User: An arginine sits amid the strands where a nanobody is modelled to meet its target, a PepSY domain-containing protein from Marinomonas.

The target sequence is: MYLAKTLCTLILILSAAQAYAECPDWDARAAADKAAEKYVSGKIFKRGMVLKKHLPSKRKEVASYIYVKADDLYYTVYALINSKCNAQIIKRTNGKH

The starting nanobody is: QLQLQESGPGLVKPSETLSLTCTVSGGSIRSSVSAWGWIRQPPGKGLEWIGDILYTGISDYNPSLENRVTISVDTSKNQFSLKLSSVTAADTAVYYCARIHYRIGKEEKIDVRGQGTLVTVSS

Predicted complex (target, then binder):
């Protein structure tokens, strides 16, 4: 006689609860682009690019490429993205045509 | 000319909270190209990064300490702080506060550091 053991274990939460050691590049680029669009009131014309991965913090430096219709100018906006995908704007370039 | 000065108790009892403050003088903590960090050096060991904070309040921590550490910033006082809870003898170290400086496309670097303060965890 076999006793069936039902292991109804929801281990999904363990996988989902693990914090990222770093913000993945795809998410870092998206977070930077969103923050940059808000910062200069423009729209991306090219997806952002991870320029540098810093240690030990694992912050990522991302360039975002934004067109601002009001100025008719193109800007590069640089941001730091932390391990939780939070963005802080570092600087932007002068606008270029 | 920016200077950093650690302050806080040099002796902490086991299981209690280590609390330090770093005062920034000769410049502003409100810098978009800076992070404000804590590092430590246990006796006879290398430097260990504890964590850092942006002036906006966004922090990052060493994963080995993350559940015990809180770093805070008070821009009105030009200060940032460290709290490390549930300390043991292993937390005895010289603690330094530091400014981590970012230049686009270059390695981050600590360009200003405090002189350090010894914190001993002992009964």
């Amino acid at each position: 006689m076999y006793l069936a053991k039902t292991l109804c274990t929801l281990i999904l939460i363990l996988s989902a609860a693990q914090a990222y050691a770093e913000c993945p590049d795809w998410d870092a680029r998206a977070a930077a682009d969103k923050a940059a669009e808000k910062y200069v009131s423009g729209k991306i014309f090219k997806r952002g690019m991870v320029l540098k991965k810093h240690l030990p913090s694992k912050r990522k430096e991302v360039a975002s490429y934004i067109y601002v219709k009001a100025d008719d100018l193109y800007y590069t906006v640089y941001a730091l993205i932390n391990s939780k995908c939070n963005a802080q704007i570092i600087k932007r370039t002068n606008g270029k045509h | 000319q920016l200077q950093l000065q650690e302050s806080g108790p040099g002796l902490v009892k086991p299981s209690e909270t280590l609390s330090l403050t770093c005062t920034v003088s000769g410049g502003s903590i409100r810098s978009s190209v800076s992070a404000w960090g804590w590092i430590r050096q246990p006796p006879g060991k290398g430097l260990e990064w504890i964590g850092d904070i942006l002036y906006t309040g966004i922090s990052d921590y060493n994963p080995s300490l993350e559940n015990r550490v809180t770093i805070s910033v008070d821009t009105s006082k030009n200060q940032f702080s460290l709290k490390l809870s549930s300390v043991t003898a292993a937390d005895t170290a010289v603690y330094y506060c530091a400014r981590i400086h970012y230049r686009i496309g270059k390695e981050e670097k600590i360009d200003v550091r405090g002189q350090g303060t010894l914190v001993t965890v002992s009964s």

With each chain numbered sequentially, not by an antibody scheme, what surrounds that arginine?

Reply: Target R59 forms salt bridges with binder D52 and D60 in CDR2, lies against binder L54, and hydrogen-bonds to Y102 in CDR3. Elsewhere, CDR1 reaches target I90, and CDR3 stretches across target K52, H54, E61 and Y78. All structures and binding effects described here are computed, not measured.

User: Is the binder substitution D60Y a gain or a loss for binding?

Reply: A predicted loss. Binder D60 pairs with target R59, rests against N82 and hydrogen-bonds to S83. The tyrosine variant cannot be placed reliably, but a bulky, neutral ring probably suits this polar spot poorly.

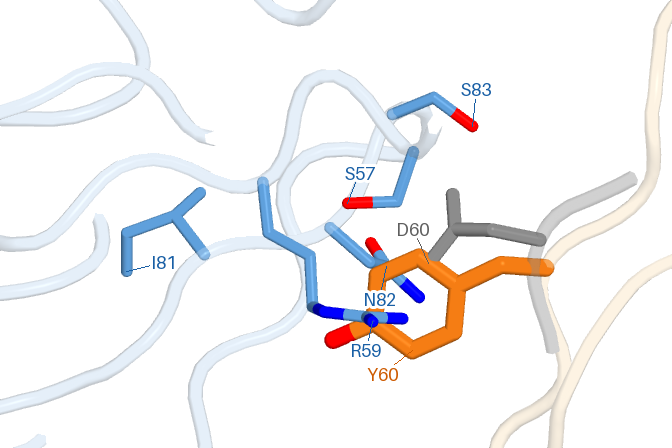
Binder D60Y, with the old side chain gray, the new one orange, and target residues including R59, N82 and S83 blue. Only one of the repeated predictions is pictured each time, with dashes for its possible hydrogen bonds; the discussion ignores those that don't recur across predictions.

User: Is K106F an upgrade over the best design so far?

Reply: No, it is a predicted downgrade from the start. Binder K106, in CDR3, only grazes target K52 and H54, and the variant has no dependable pose, so contacts do not explain the result.

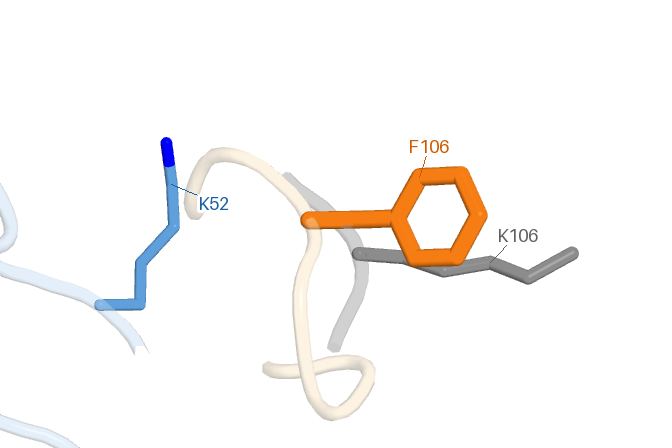
Binder K106F beside target K52.

User: Does L54D+K106L push affinity up or down?

Reply: Down, by prediction. Binder L54 lies against target R59 and Q88, and aspartate would replace that nonpolar surface with a charge. The variant's placement is uncertain and binder K106 changes too, so neither substitution can be blamed alone.

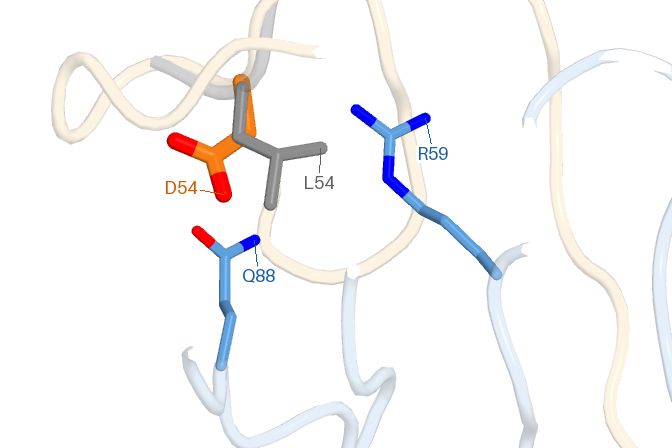
Binder L54D, overlaid on the earlier design's pose, with target R59 and Q88.

User: How does K106Y look for binding?

Reply: Poor; modelled binding deteriorates. Again no trustworthy pose emerges. Tyrosine and phenylalanine both trail lysine, which suggests that this binder loop prefers a flexible or charged side chain here despite its scant contact.

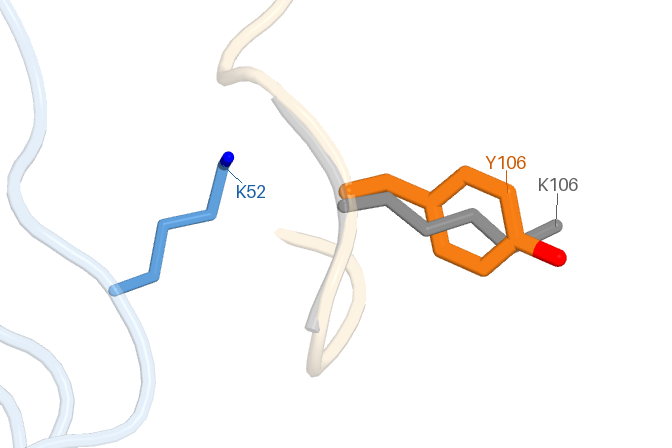
Binder K106Y near target K52.

User: Does S32E+S59T disrupt association with the target?

Reply: Yes, it is predicted to. Binder S32, in CDR1, touches target I90 and hydrogen-bonds to its backbone, while binder S59 only brushes target N82. Glutamate may be unable to replace serine's bond, but with paired substitutions and no settled pose, the cause stays open.

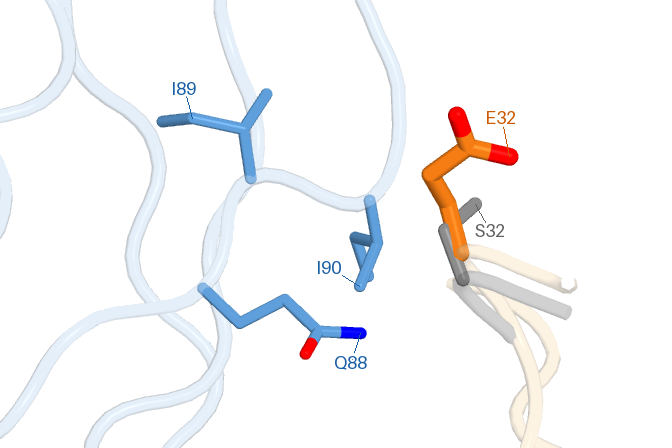
Binder S32E with target Q88, I89 and I90.

User: Is S32E+K106T a gain or a loss?

Reply: A computed loss. It replaces the serine bonded to target I90 and the lysine near target K52, and the new contacts cannot be assigned. S32E is common to this variant and the previous one, but neither isolates it.

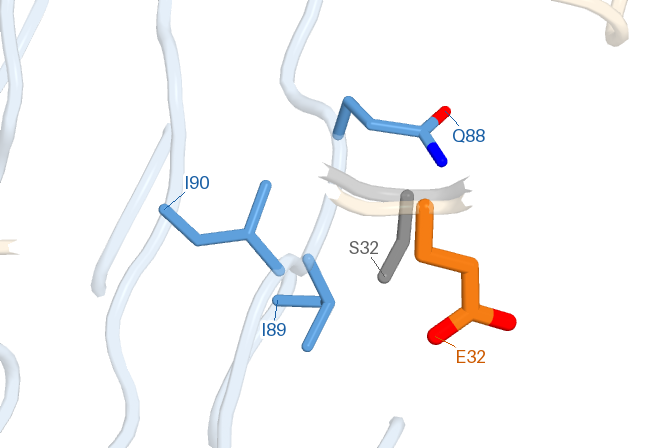
Binder S32E alongside target Q88 through I90.

User: Is E107Y an upgrade?

Reply: No, it is modelled as a downgrade, so the start remains the best design so far. Binder E107, in CDR3, lies against target K52 and forms a salt bridge with it. The variant's pose is unresolved, but losing that charge pair is a plausible cost.

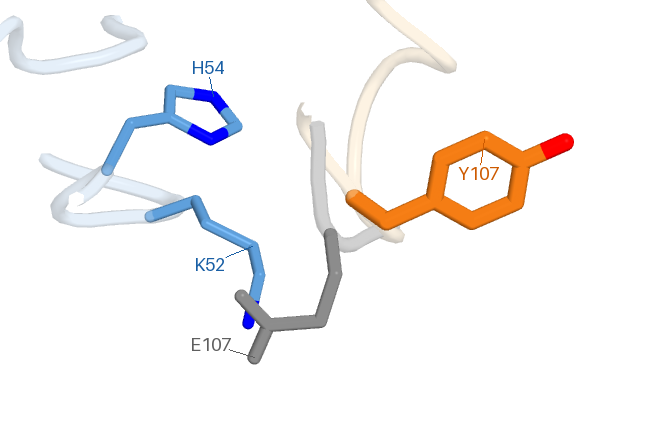
Binder E107Y, overlaid on the earlier design's pose, with target K52 and H54.

User: Which way does L54F push affinity?

Reply: Up, by a large predicted margin. Binder F54 keeps leucine's contacts with target R59 and Q88 and also reaches L80. The broader ring probably covers this patch of strands more fully. Binder V33 also gains contact with target I90, while binder E108 eases off target H54. L54F is carried forward.

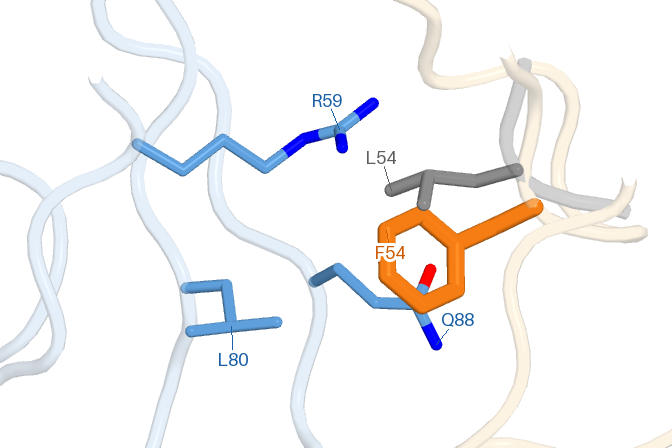
Binder L54F with target R59, L80 and Q88.

User: How does T56I+I58V look on that background?

Reply: Very poor; predicted binding deteriorates sharply. Binder T56 hydrogen-bonds to target Q88, whereas isoleucine, lacking a hydroxyl, merely leans on it. Binder I58 touches target N82 and Q88, while the shorter valine meets N86 instead. Binder V33 also loses target I90, and binder F54 loses target R59. Either substitution could be responsible.

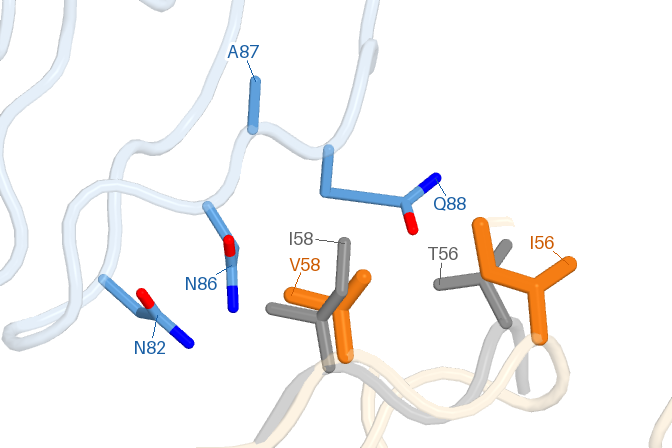
Binder T56I+I58V with target N82, N86, A87 and Q88.

User: Does S32Y+F54V disrupt association?

Reply: Yes, severely, according to the prediction. It removes both the serine bonded to target I90 and the ring covering target R59, L80 and Q88, and yields no credible pose. Valine is probably too small to replace that ring, though tyrosine may contribute too.

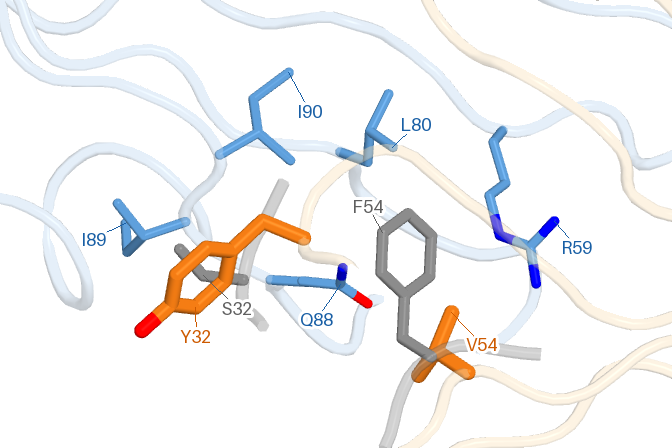
Binder S32Y+F54V with target R59, L80, Q88 and I90.

User: Is E108D a gain or a loss?

Reply: An expected loss. Binder E108, in CDR3, only skims target H54, L55 and P56, while aspartate settles against H54 and hydrogen-bonds to it. These contacts do not explain the decline: an added hydrogen bond need not improve a design.

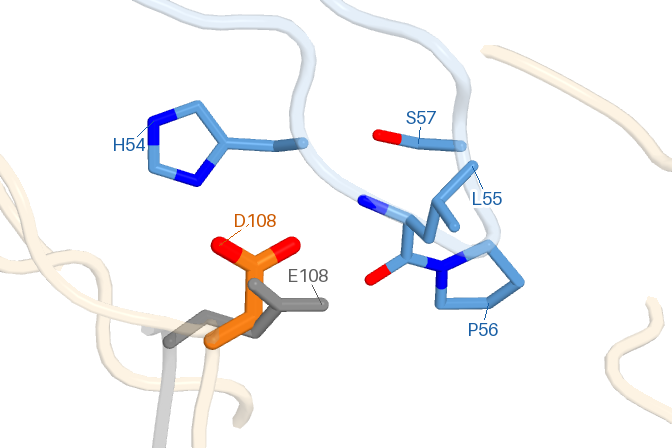
Binder E108D with target H54, L55, P56 and S57.

User: Is I104Q+G105E an upgrade?

Reply: No, it is a large predicted downgrade. Binder I104 nestles among target E61, Y78, I90 and K91, whereas glutamine keeps only Y78 and a hydrogen bond to K91. Binder E105 retains glycine's backbone bond to target E61 and adds contact with L51. Elsewhere, binder K106 gains a backbone bond to target K52, but binder F54 and I58 lose target R59 and N82, respectively. Reduced nonpolar contact could be the cost, as could a new negative charge near target E61.

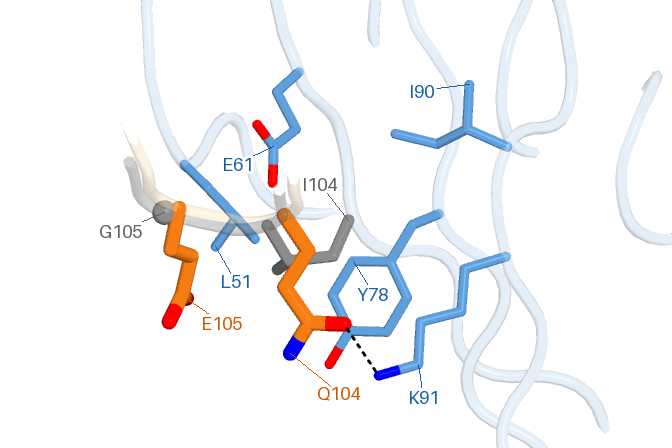
Binder I104Q+G105E with target L51, E61, Y78, I90 and K91.

User: Does D52L move affinity up or down?

Reply: Down, as computed. Binder D52 forms a salt bridge with target R59, which leucine hardly reaches. The binder's framework W49 also leaves target P56 and S57. Among other shifts, binder E108 picks up a salt bridge to that arginine, apparently without making up the difference.

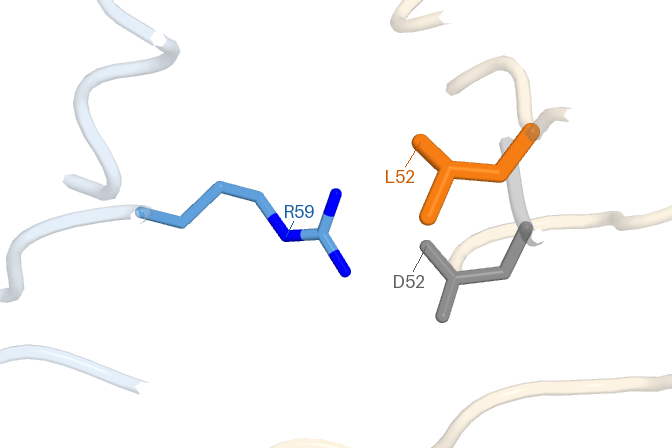
Binder D52L beside target R59.

User: How does S32R look?

Reply: Promising: predicted binding improves. Serine's bond to the backbone of target I90 goes, but binder R32 rests on Y39 in a target helix and bonds through its own backbone to target Q88. Arginine's long reach and positive charge may suit that aromatic ring. S32R joins L54F in the best design so far.

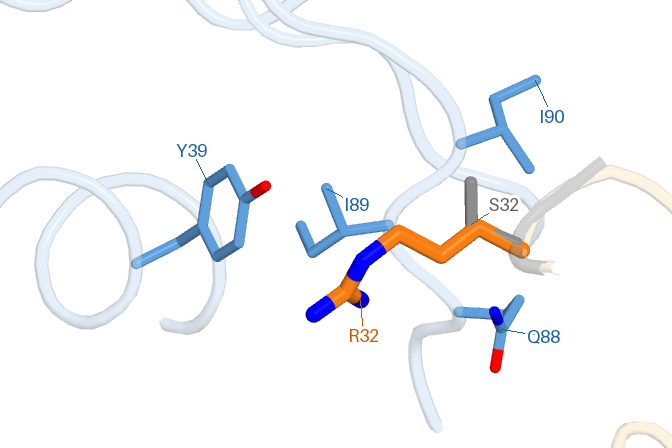
Binder S32R with target Y39, Q88, I89 and I90.

User: Does I100V+G105Q disrupt association?

Reply: No, association is predicted to improve, and both are carried forward. Binder position 100 makes no consistent target contact as either residue. Binder Q105 keeps the backbone bond to target E61 and adds contact with L51, while binder D52 gains a backbone bond to target R59. Glutamine reaches target L51 without the charge that glutamate brings, which may help, but an indirect benefit from I100V cannot be excluded.

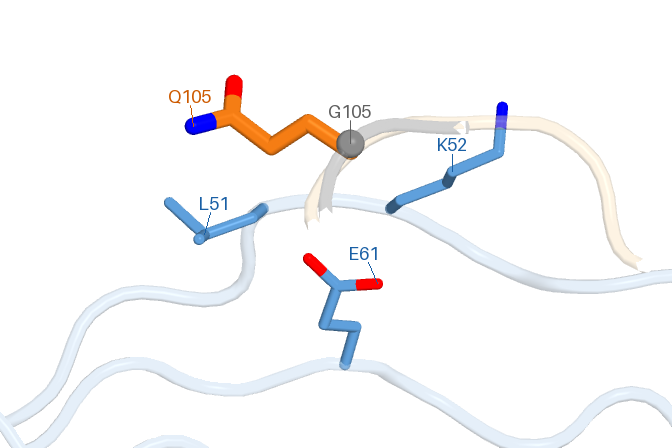
Binder G105Q with target L51, K52 and E61.

User: Is R32G+D60N a gain or a loss?

Reply: A large predicted loss. Glycine gives up binder R32's contact with target Y39 and its bond to Q88. Binder N60 still touches target R59 and N82 and bonds to S83, even adding a bond to the backbone of S57, but being neutral it cannot form aspartate's salt bridge. Binder D52 also loses its backbone bond to target R59. Both substitutions plausibly contribute.

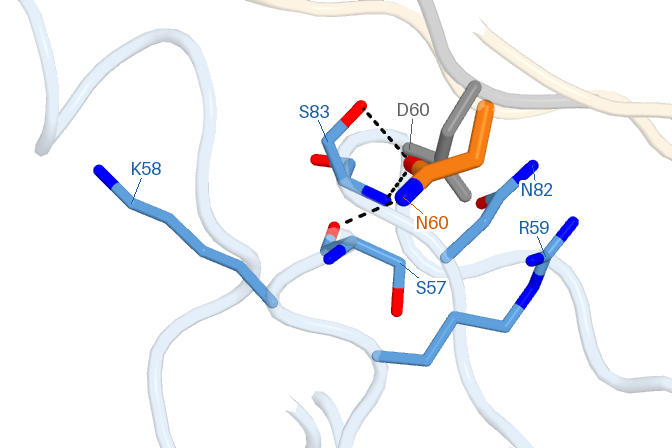
Binder D60N with target S57, R59, N82 and S83.

User: Is I58H+E107R an upgrade over the best design so far?

Reply: No, it is a steep modelled downgrade. Histidine trades binder I58's fit against target N82 and Q88 for contact with N86 and hydrogen bonds to Q88 and the backbone of A87. Binder R107 has no lasting contact, perhaps repelled by target K52, glutamate's former partner. Binder D60 also loses its salt bridge to target R59. The lost charge pairs may outweigh the new bonds, though neither substitution is isolated.

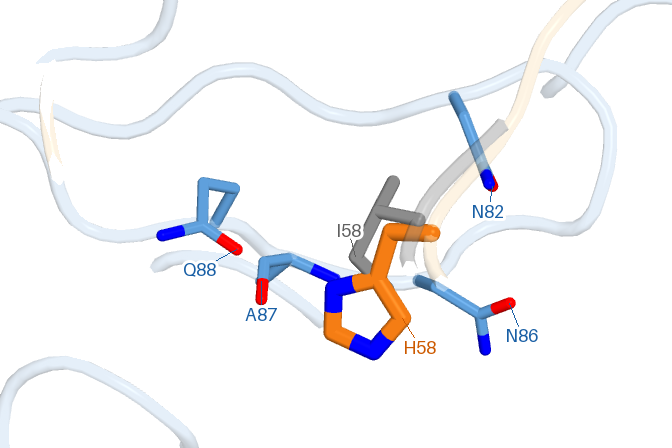
Binder I58H with target N82, N86, A87 and Q88.

User: Which design is best overall?

Reply: The one carrying S32R+L54F+I100V+G105Q. It is predicted to bind far better than the start, and its interface is modelled with confidence.

Its sequence is: QLQLQESGPGLVKPSETLSLTCTVSGGSIRSRVSAWGWIRQPPGKGLEWIGDIFYTGISDYNPSLENRVTISVDTSKNQFSLKLSSVTAADTAVYYCARVHYRIQKEEKIDVRGQGTLVTVSS

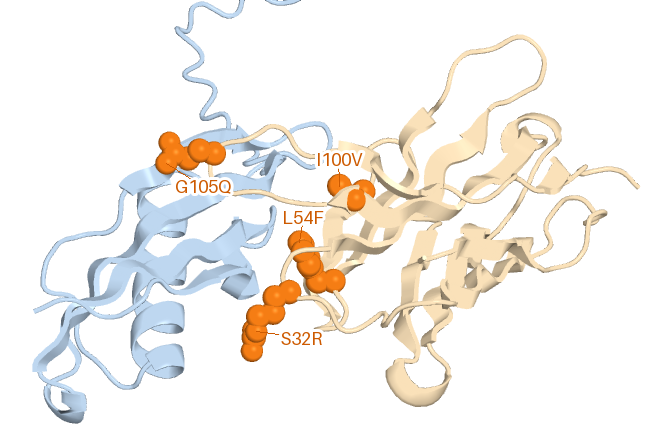
The whole final complex, with the target pale blue, the binder pale orange, and side chains that differ from the start as orange spheres.

User: What does this target want from a binder?

Reply: The predictions favor surrounding target R59 with acids and aromatic rings: binder D52 and D60 for salt bridges, Y102 for a hydrogen bond, and F54, the clearest single gain, to extend across to target L80. Around that core, they favor binder R32 against target Y39, nonpolar binder I104 against target Y78 and I90, and acidic binder E107 opposite target K52. Binder T56 and I58 suit the area around target Q88, and binder Q105, accompanied by V100, suits target L51, though the evidence for these and for I104 comes from paired substitutions.

They disfavor removing the binder's acids at 52, 60 or 107, shrinking its ring at 54, placing aromatics at 106, or shortening E108. Added hydrogen bonds appear to be a poor trade for existing salt bridges and nonpolar contact.